A binder for this site has to cover a greasy patch that has a charged side chain among its hydrophobic ones. The target, an ABM domain-containing protein from Geodermatophilus sabuli, presents leucines, valines and aromatic rings alongside a glutamate, and covering a carboxylate generally costs energy unless something replaces the water around it. All structures and outcomes here are computed, and none has been measured.

Target sequence: MIIVAGTLTVAPEDREAYLDGCRAVVEQARAAPGCLEFAIGPDLVEDGRITVLERWRGRAELEAFRGSGPDDAQTAVLLAADVTEYDVVRAHDGPPLALPPSIGSPAASALLGKGVRDLRDVAALTERELLSWHGVGPKAVTRLREALAEAGLTFAG

Starting minibinder, 80 residues: SEEKEEKIRQVEAMFNIIVRAIRRFEEAGKISSKQARALIRRARRAKRRAIRAIEKGDASDNYGAELYYLMIFVAYVARQ

A model of the two together, with the target as the first chain:
């Protein structure tokens, strides 16, 4: 997931006309494959200041929407100074789904050492992958399977 | 048609605002005259491509995106 967020500044007298011109882009982006959010609006406090927020399923979808100009998409990505692109490695909606304490300290430490902190992170893994980790045994995997099922999740593949 | 003419007016307005922003940054010393001329040329080409796309009437064309992302790029260059 890619987030593009930040601000633009135009002359205060130009902001309304600029935002009106952006209507088409917002409509087109929201209809584009992989667009999860596309919003642009005036700042409440500073005249001429405009807030931008985009969310895209992946970089391929964002780049397809941007198109190719003469100095093209790579330049645009690297050079959005007041608007930053974030490569989101993980995103989980809602409250945390904690790892069950019943997996024991060795398994918990192994999971945390791999950056696995939530049952939705566990659901992205196979049982085979987990069993390959030092400190993660069959009992821990059984506990994780039970906790996933209680949360309405399953292991990958 | 009236719909196409309105879209073209919006693209032209966006272009003019972007050029005005580039010139303000140039006058403030935030970008060089060489940078300003290059950015204005890019904006002019983007405007022409957008107008051609509007005239063709391809509903799948995202004709305004190039100008929109160019404004983001101008703001970036001006901060450096």

The binder meets the target mainly through its first and third helices and the loop leading into the third. Every edit is to the binder, and each mutant is compared with the working design, initially this starting sequence.

The first mutant has leucine in place of Asn62 and valine in place of Phe73. Asn62, in the loop, touches target Phe65 and hydrogen bonds to its backbone, while Phe73, on helix 3, has no lasting contact. The pair is superior by the score and becomes the working design. Leu62 lies against target Gln28 and Phe65, and Val73 reaches target Gln74, Val77 and Leu78. Added hydrophobic contact probably outweighs the hydrogen bonding given up, though neither edit can be credited alone.

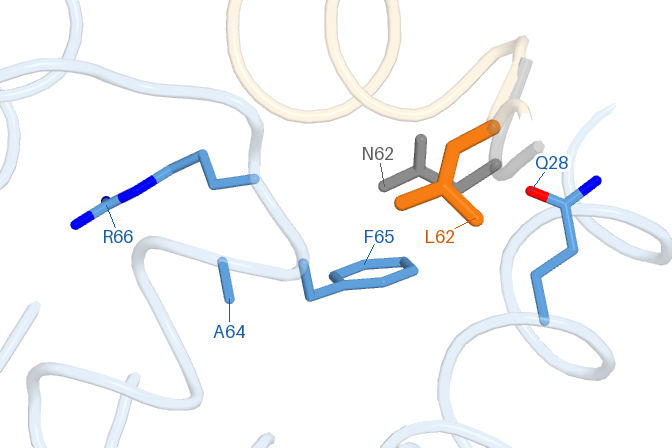
Leucine in place of Asn62 near target Gln28 and Phe65, with the old side chain gray, the new one orange and target residues blue. Here and below, any dashes link polar atoms that lie close in one sampled model; the description keeps to bonds found in a majority of the models.

Next come glutamine in place of Ala21, which grazes target Thr9 from helix 1, and phenylalanine in place of Tyr63, a loop residue resting on target Ala24. The result is a predicted loss. Gln21 hydrogen bonds to the backbone of target Thr9, and Phe63 adds target Gln28. However, binder Ile17, Arg24 and Tyr68 each lose a packing partner, so the new contacts may come at the expense of the surrounding fit.

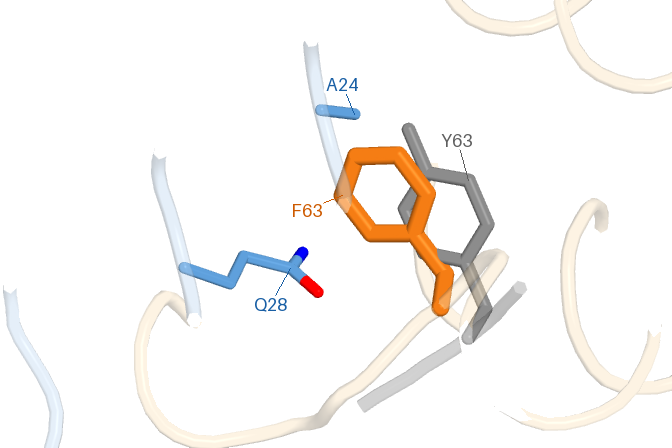
Phenylalanine in place of Tyr63, with target Ala24 and Gln28.

Another mutant puts tryptophan in place of Phe25, which only brushes target Thr9, and asparagine in place of Val73, which touches target Gln74, Val77 and Leu78. It is far inferior by the score. Trp25 finds no stable partner, and Asn73 merely skims target Leu79. A polar amide plausibly suits this hydrophobic stretch poorly, although the tryptophan may share the blame.

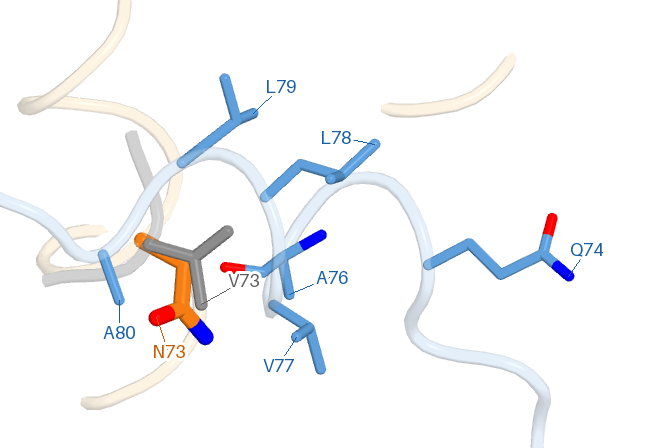
Asparagine in place of Val73, with target Gln74, Val77, Leu78 and Leu79.

Leucine in place of Ile72 alters a helix 3 residue that contacts target Leu8 and Leu78. This brings a predicted gain and is carried forward. Leu72 keeps target Leu8 and trades Leu78 for Leu79 and Val83, while binder Ile18 picks up target Tyr18. Since the two side chains are isomers, the likely explanation is shape: leucine branches farther from the backbone and also favors a helix.

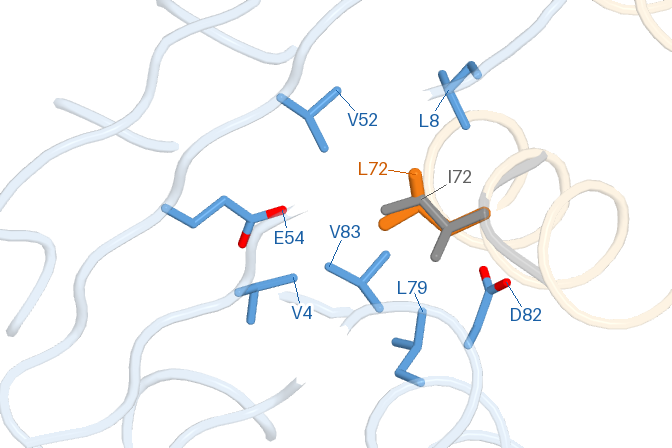
Leucine in place of Ile72, with target Leu8, Leu79 and Val83.

Isoleucine in place of Phe25 is then paired with methionine in place of Tyr69. The phenylalanine is marginal, at target Thr9, but the helix 3 tyrosine hydrogen bonds to target Glu54 and lies against Phe65, Arg66 and Leu79. By the score, this mutant is inferior. The binder settles in a different position, with Met69 retaining only target Arg66 and Ile25 making no lasting contact. Losing the tyrosine's ring and hydroxyl is the likelier cause.

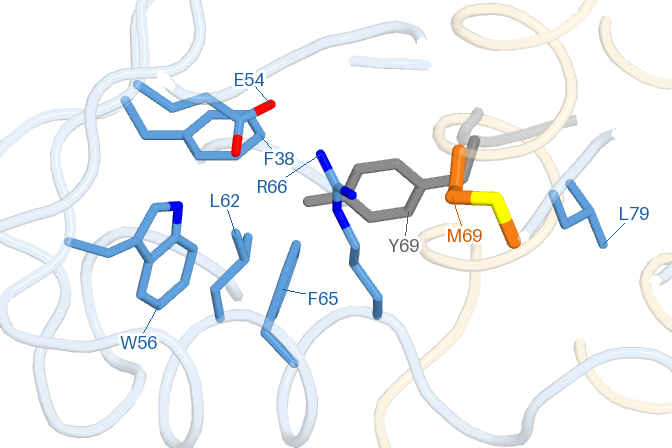
Methionine in place of Tyr69, with target Glu54, Phe65, Arg66 and Leu79.

The following mutant has histidine in place of Tyr68 and leucine in place of Tyr69. Both tyrosines hydrogen bond to target Glu54, and Tyr68 also fits against target Val25, Phe38, Ile40 and Val52. A large predicted loss follows. His68 hydrogen bonds to target Tyr18 and touches Ile40, while Leu69 reaches only target Arg66. The glutamate loses both binder partners and much packing disappears, which together could explain the size of the drop.

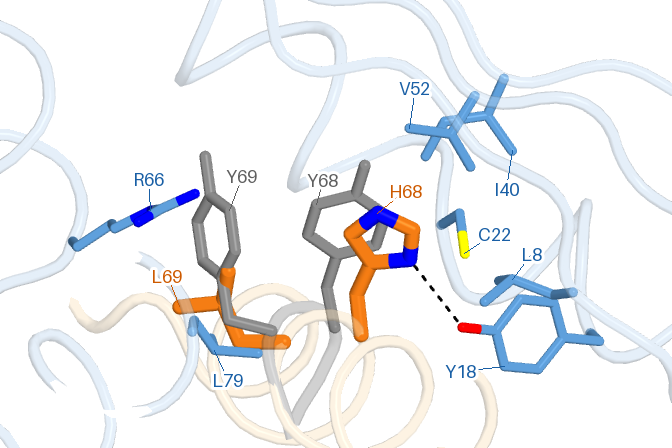
Histidine in place of Tyr68 and leucine in place of Tyr69, with target Tyr18, Ile40 and Arg66.

Aspartate in place of Leu62 comes with proline in place of Ala75. The leucine covers target Gln28 and Phe65, and the alanine sits lightly by target Thr7 and Leu8. The score rates this far inferior. The binder cannot be placed reliably, so there are no new contacts to read. A charge beside an aromatic ring and a proline within helix 3 are both reasonable suspects.

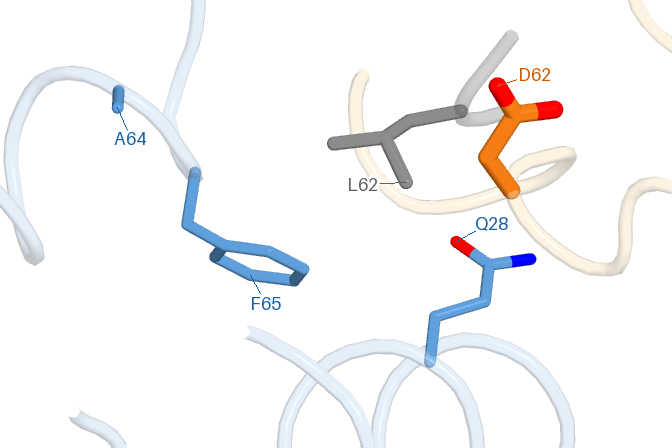
Aspartate in place of Leu62, with target Gln28, Ala64 and Phe65.

Isoleucine in place of Tyr69, with no other edit, replaces the partner of target Glu54, Phe65, Arg66 and Leu79. The predicted loss is large. Ile69 touches just target Arg66 and Pro70, and binder Met14 and Ile18 both leave target Tyr18. A short, branched side chain apparently cannot reach as the tyrosine does, and the effect spreads to helix 1.

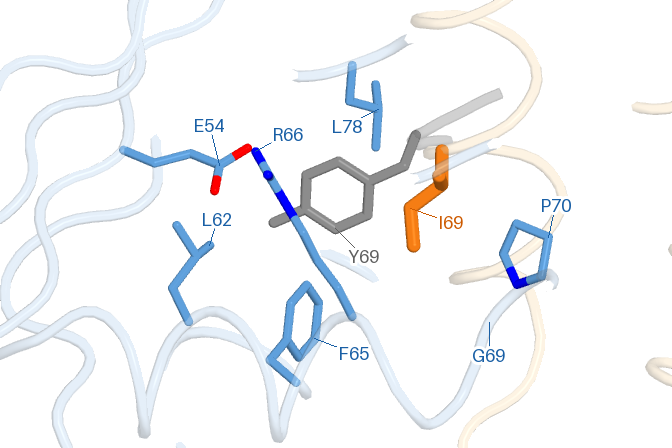
Isoleucine in place of Tyr69, with target Glu54, Phe65, Arg66 and Pro70.

Methionine in place of Tyr69, again removing that link to target Glu54, is now combined with lysine in place of Val77, a helix 3 residue without a regular target partner. This combination scores as far inferior, and no dependable binding geometry emerges. The earlier methionine mutant suffers less, so the lysine may add damage, but that mutant also carries a second edit of its own.

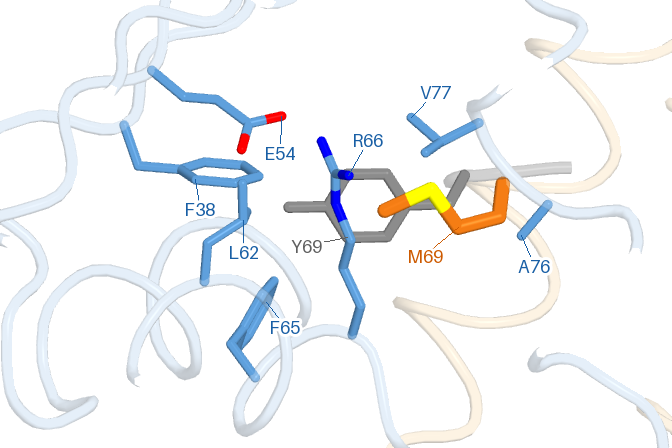
Methionine in place of Tyr69, with target Phe38, Glu54, Phe65 and Arg66.

On helix 1, glutamate in place of Ala21 and alanine in place of Phe25 change two residues that only skim target Thr9. Together they give a large predicted loss. Glu21 lands near target Asp14, where the like charges presumably repel. Ala25 has no persistent target contact, and removing the ring could also loosen the binder's own core.

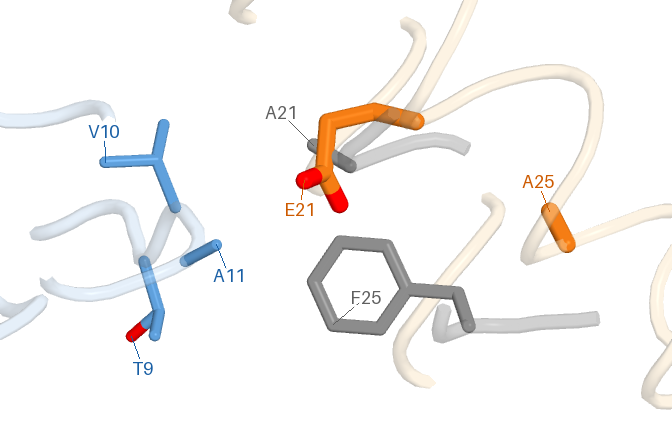
Glutamate in place of Ala21 and alanine in place of Phe25, with target Thr9, Val10 and Ala11.

Asparagine in place of Val73, which now leans on target Leu78, is tried with lysine in place of Ala75, which borders target Thr7 and Leu8. The mutant proves far inferior by the score. The binder is repositioned, with Asn73 against target Ala76 and Leu78 and Lys75 lacking a stable partner. A long, charged side chain may not fit where the alanine sits, although asparagine's contribution cannot be separated.

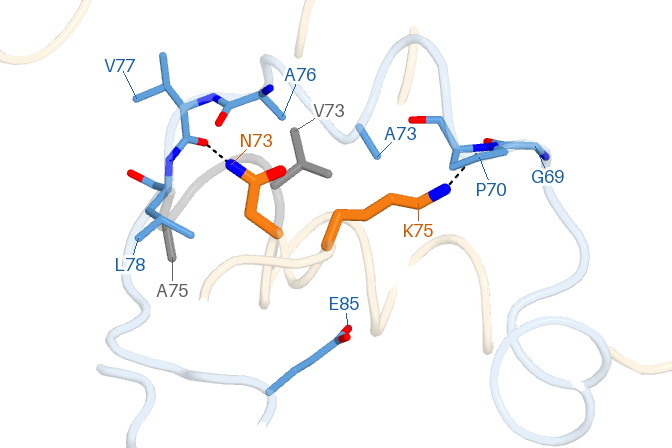
Lysine in place of Ala75 and asparagine in place of Val73, with the old binder laid onto the new pose near target Ala76, Val77 and Leu78.

Methionine in place of Ala21, at the edge of target Thr9, accompanies phenylalanine in place of Tyr63, which contacts target Ala24 and makes a backbone hydrogen bond to Gln28. Here the predicted loss is large. Met21 reaches target Val10, Phe63 keeps only target Ala24, and binder Ile18 and Arg24 lose contacts. Each larger residue at position 21 coincides with binder Arg24 losing its packing against target Ala11, which suggests crowding.

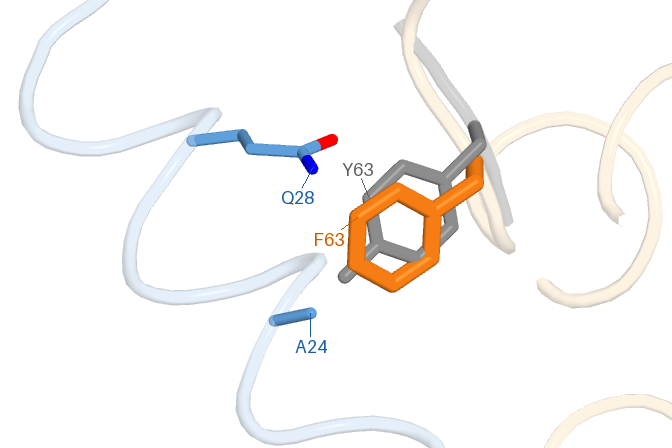
Phenylalanine in place of Tyr63, beside target Ala24 and Gln28.

The next mutant restores asparagine in place of Leu62 and adds tyrosine in place of Ala65, early in helix 3. Both old residues touch target Phe65, and the leucine also meets Gln28. By the score it is far inferior. Asn62 regains its hydrogen bond to the target backbone and Tyr65 forms one with target Arg66, but binder Tyr63 lets go of target Ala24 and Gln28. The bulky ring perhaps displaces the loop, and the leucine's packing may be missed too.

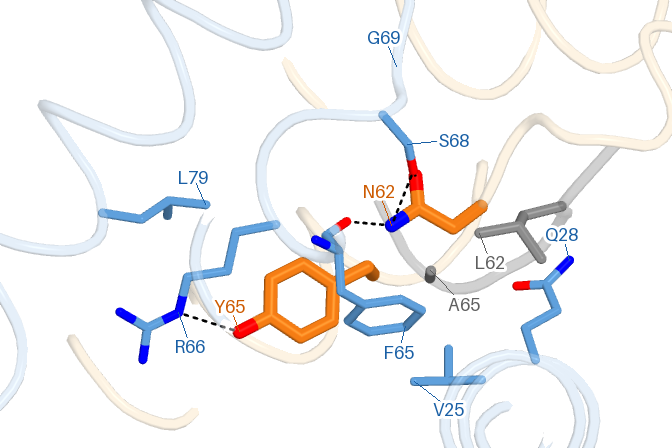
Asparagine in place of Leu62 and tyrosine in place of Ala65, with target Gln28, Phe65 and Arg66.

Valine in place of Ile17 and arginine in place of Tyr76 affect separate helices. The isoleucine touches target Val10, Asp14, Ala17 and Tyr18, and the tyrosine rests on target Ala81 and Asp82. The outcome is a predicted loss. Val17 no longer reaches target Ala17, and Arg76 adds target Ala80 but forms no salt bridge with Asp82. Thinner packing on helix 1 and an unpaired charge could each contribute.

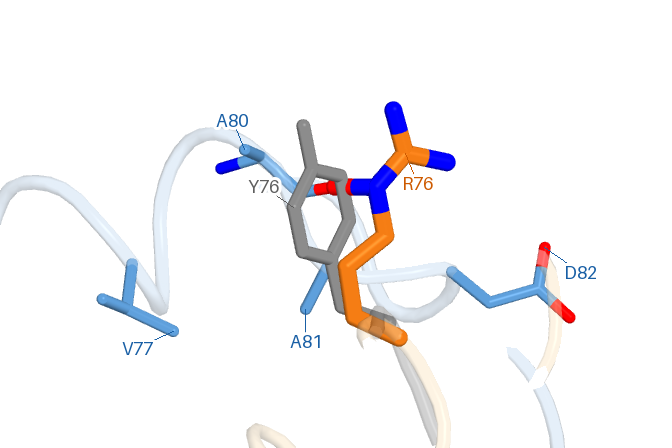
Arginine in place of Tyr76, with target Ala80, Ala81 and Asp82.

Phenylalanine in place of Tyr69 removes just the hydroxyl from the residue that meets target Glu54, Phe65, Arg66 and Leu79. This is inferior by the score. Phe69 keeps target Arg66 and Leu79 and adds Thr75, but loses Glu54 and Phe65. Because the drop is smaller than with isoleucine, the ring and the hydroxyl both appear to matter.

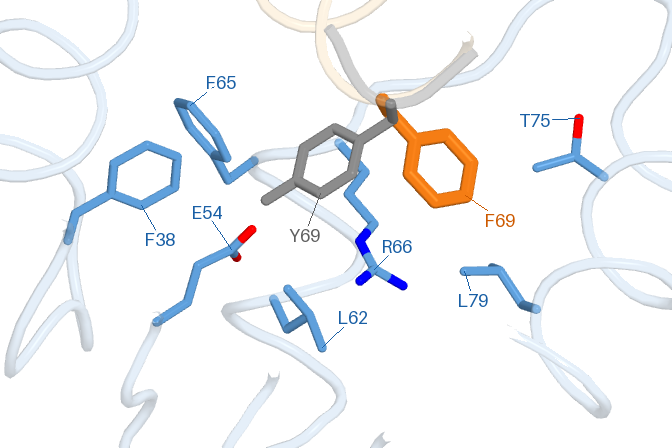
Phenylalanine in place of Tyr69, with target Glu54, Phe65, Arg66, Thr75 and Leu79.

Serine in place of Arg42, a helix 2 residue in faint contact with target Thr75, is combined with valine in place of Ala65, which touches target Phe65. The mutant shows a predicted gain and becomes the working design. Ser42 has no lasting contact, Val65 stays against target Phe65, and binder Leu72 takes over target Val52 from binder Tyr68. Valine may fill the space better without tyrosine's bulk, but the contacts do not settle which edit helps.

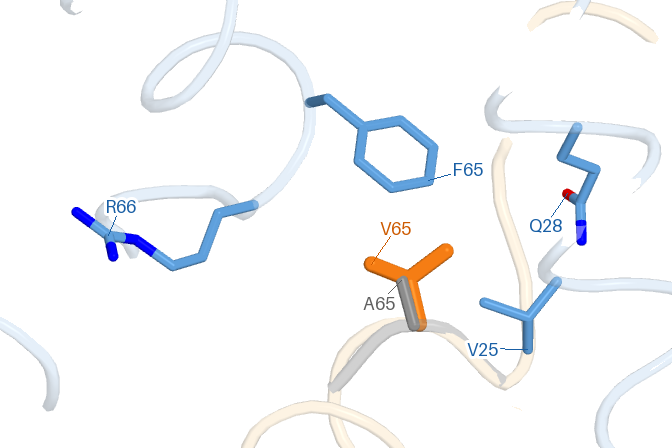
Valine in place of Ala65, with target Val25, Gln28, Phe65 and Arg66.

Valine in place of Tyr68 shortens a residue that contacts target Val25 and Phe38 and hydrogen bonds to Glu54. A predicted loss results. Val68 retains only target Val25, and binder Leu72 slips off target Leu8. The small side chain probably leaves a gap, as well as depriving the glutamate of a partner.

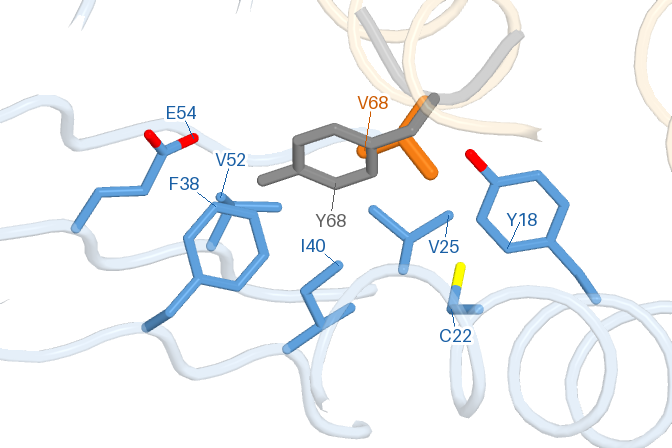
Valine in place of Tyr68, with target Val25, Phe38 and Glu54.

The best design overall carries Ser42, Leu62, Val65, Leu72 and Val73. It is far superior to the start by the score, and its interface is predicted with confidence.

Final sequence: SEEKEEKIRQVEAMFNIIVRAIRRFEEAGKISSKQARALIRSARRAKRRAIRAIEKGDASDLYGVELYYLMLVVAYVARQ

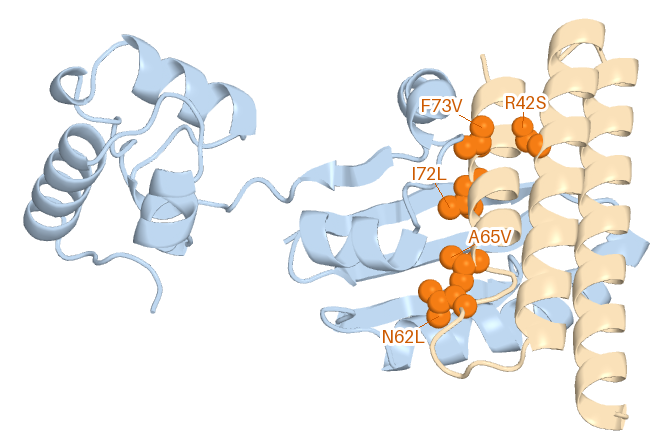
The whole final complex, with the target pale blue, the binder pale orange and side chains that differ from the start as orange spheres.

For this target, the predictions favor tyrosines at binder positions 68 and 69, which combine ring packing with hydrogen bonds to target Glu54, and leucine at 72, against target Leu8, Val52 and Val83. Those preferences rest on single edits. Paired edits also point to modest aliphatic side chains at 62 and 65 against target Phe65, and at 73 against target Leu78. In the final model, binder Met14, Ile17, Ile18 and Met71 surround target Tyr18, while binder arginines pair with target Asp14 and Asp71 at the rim.

The predictions disfavor replacing either central tyrosine, even when a ring is kept. More tentatively, they argue against enlarging Ala21, especially with an acid near target Asp14, and against polar residues at 62 or 73, a bulky ring at 65, and proline or lysine at 75.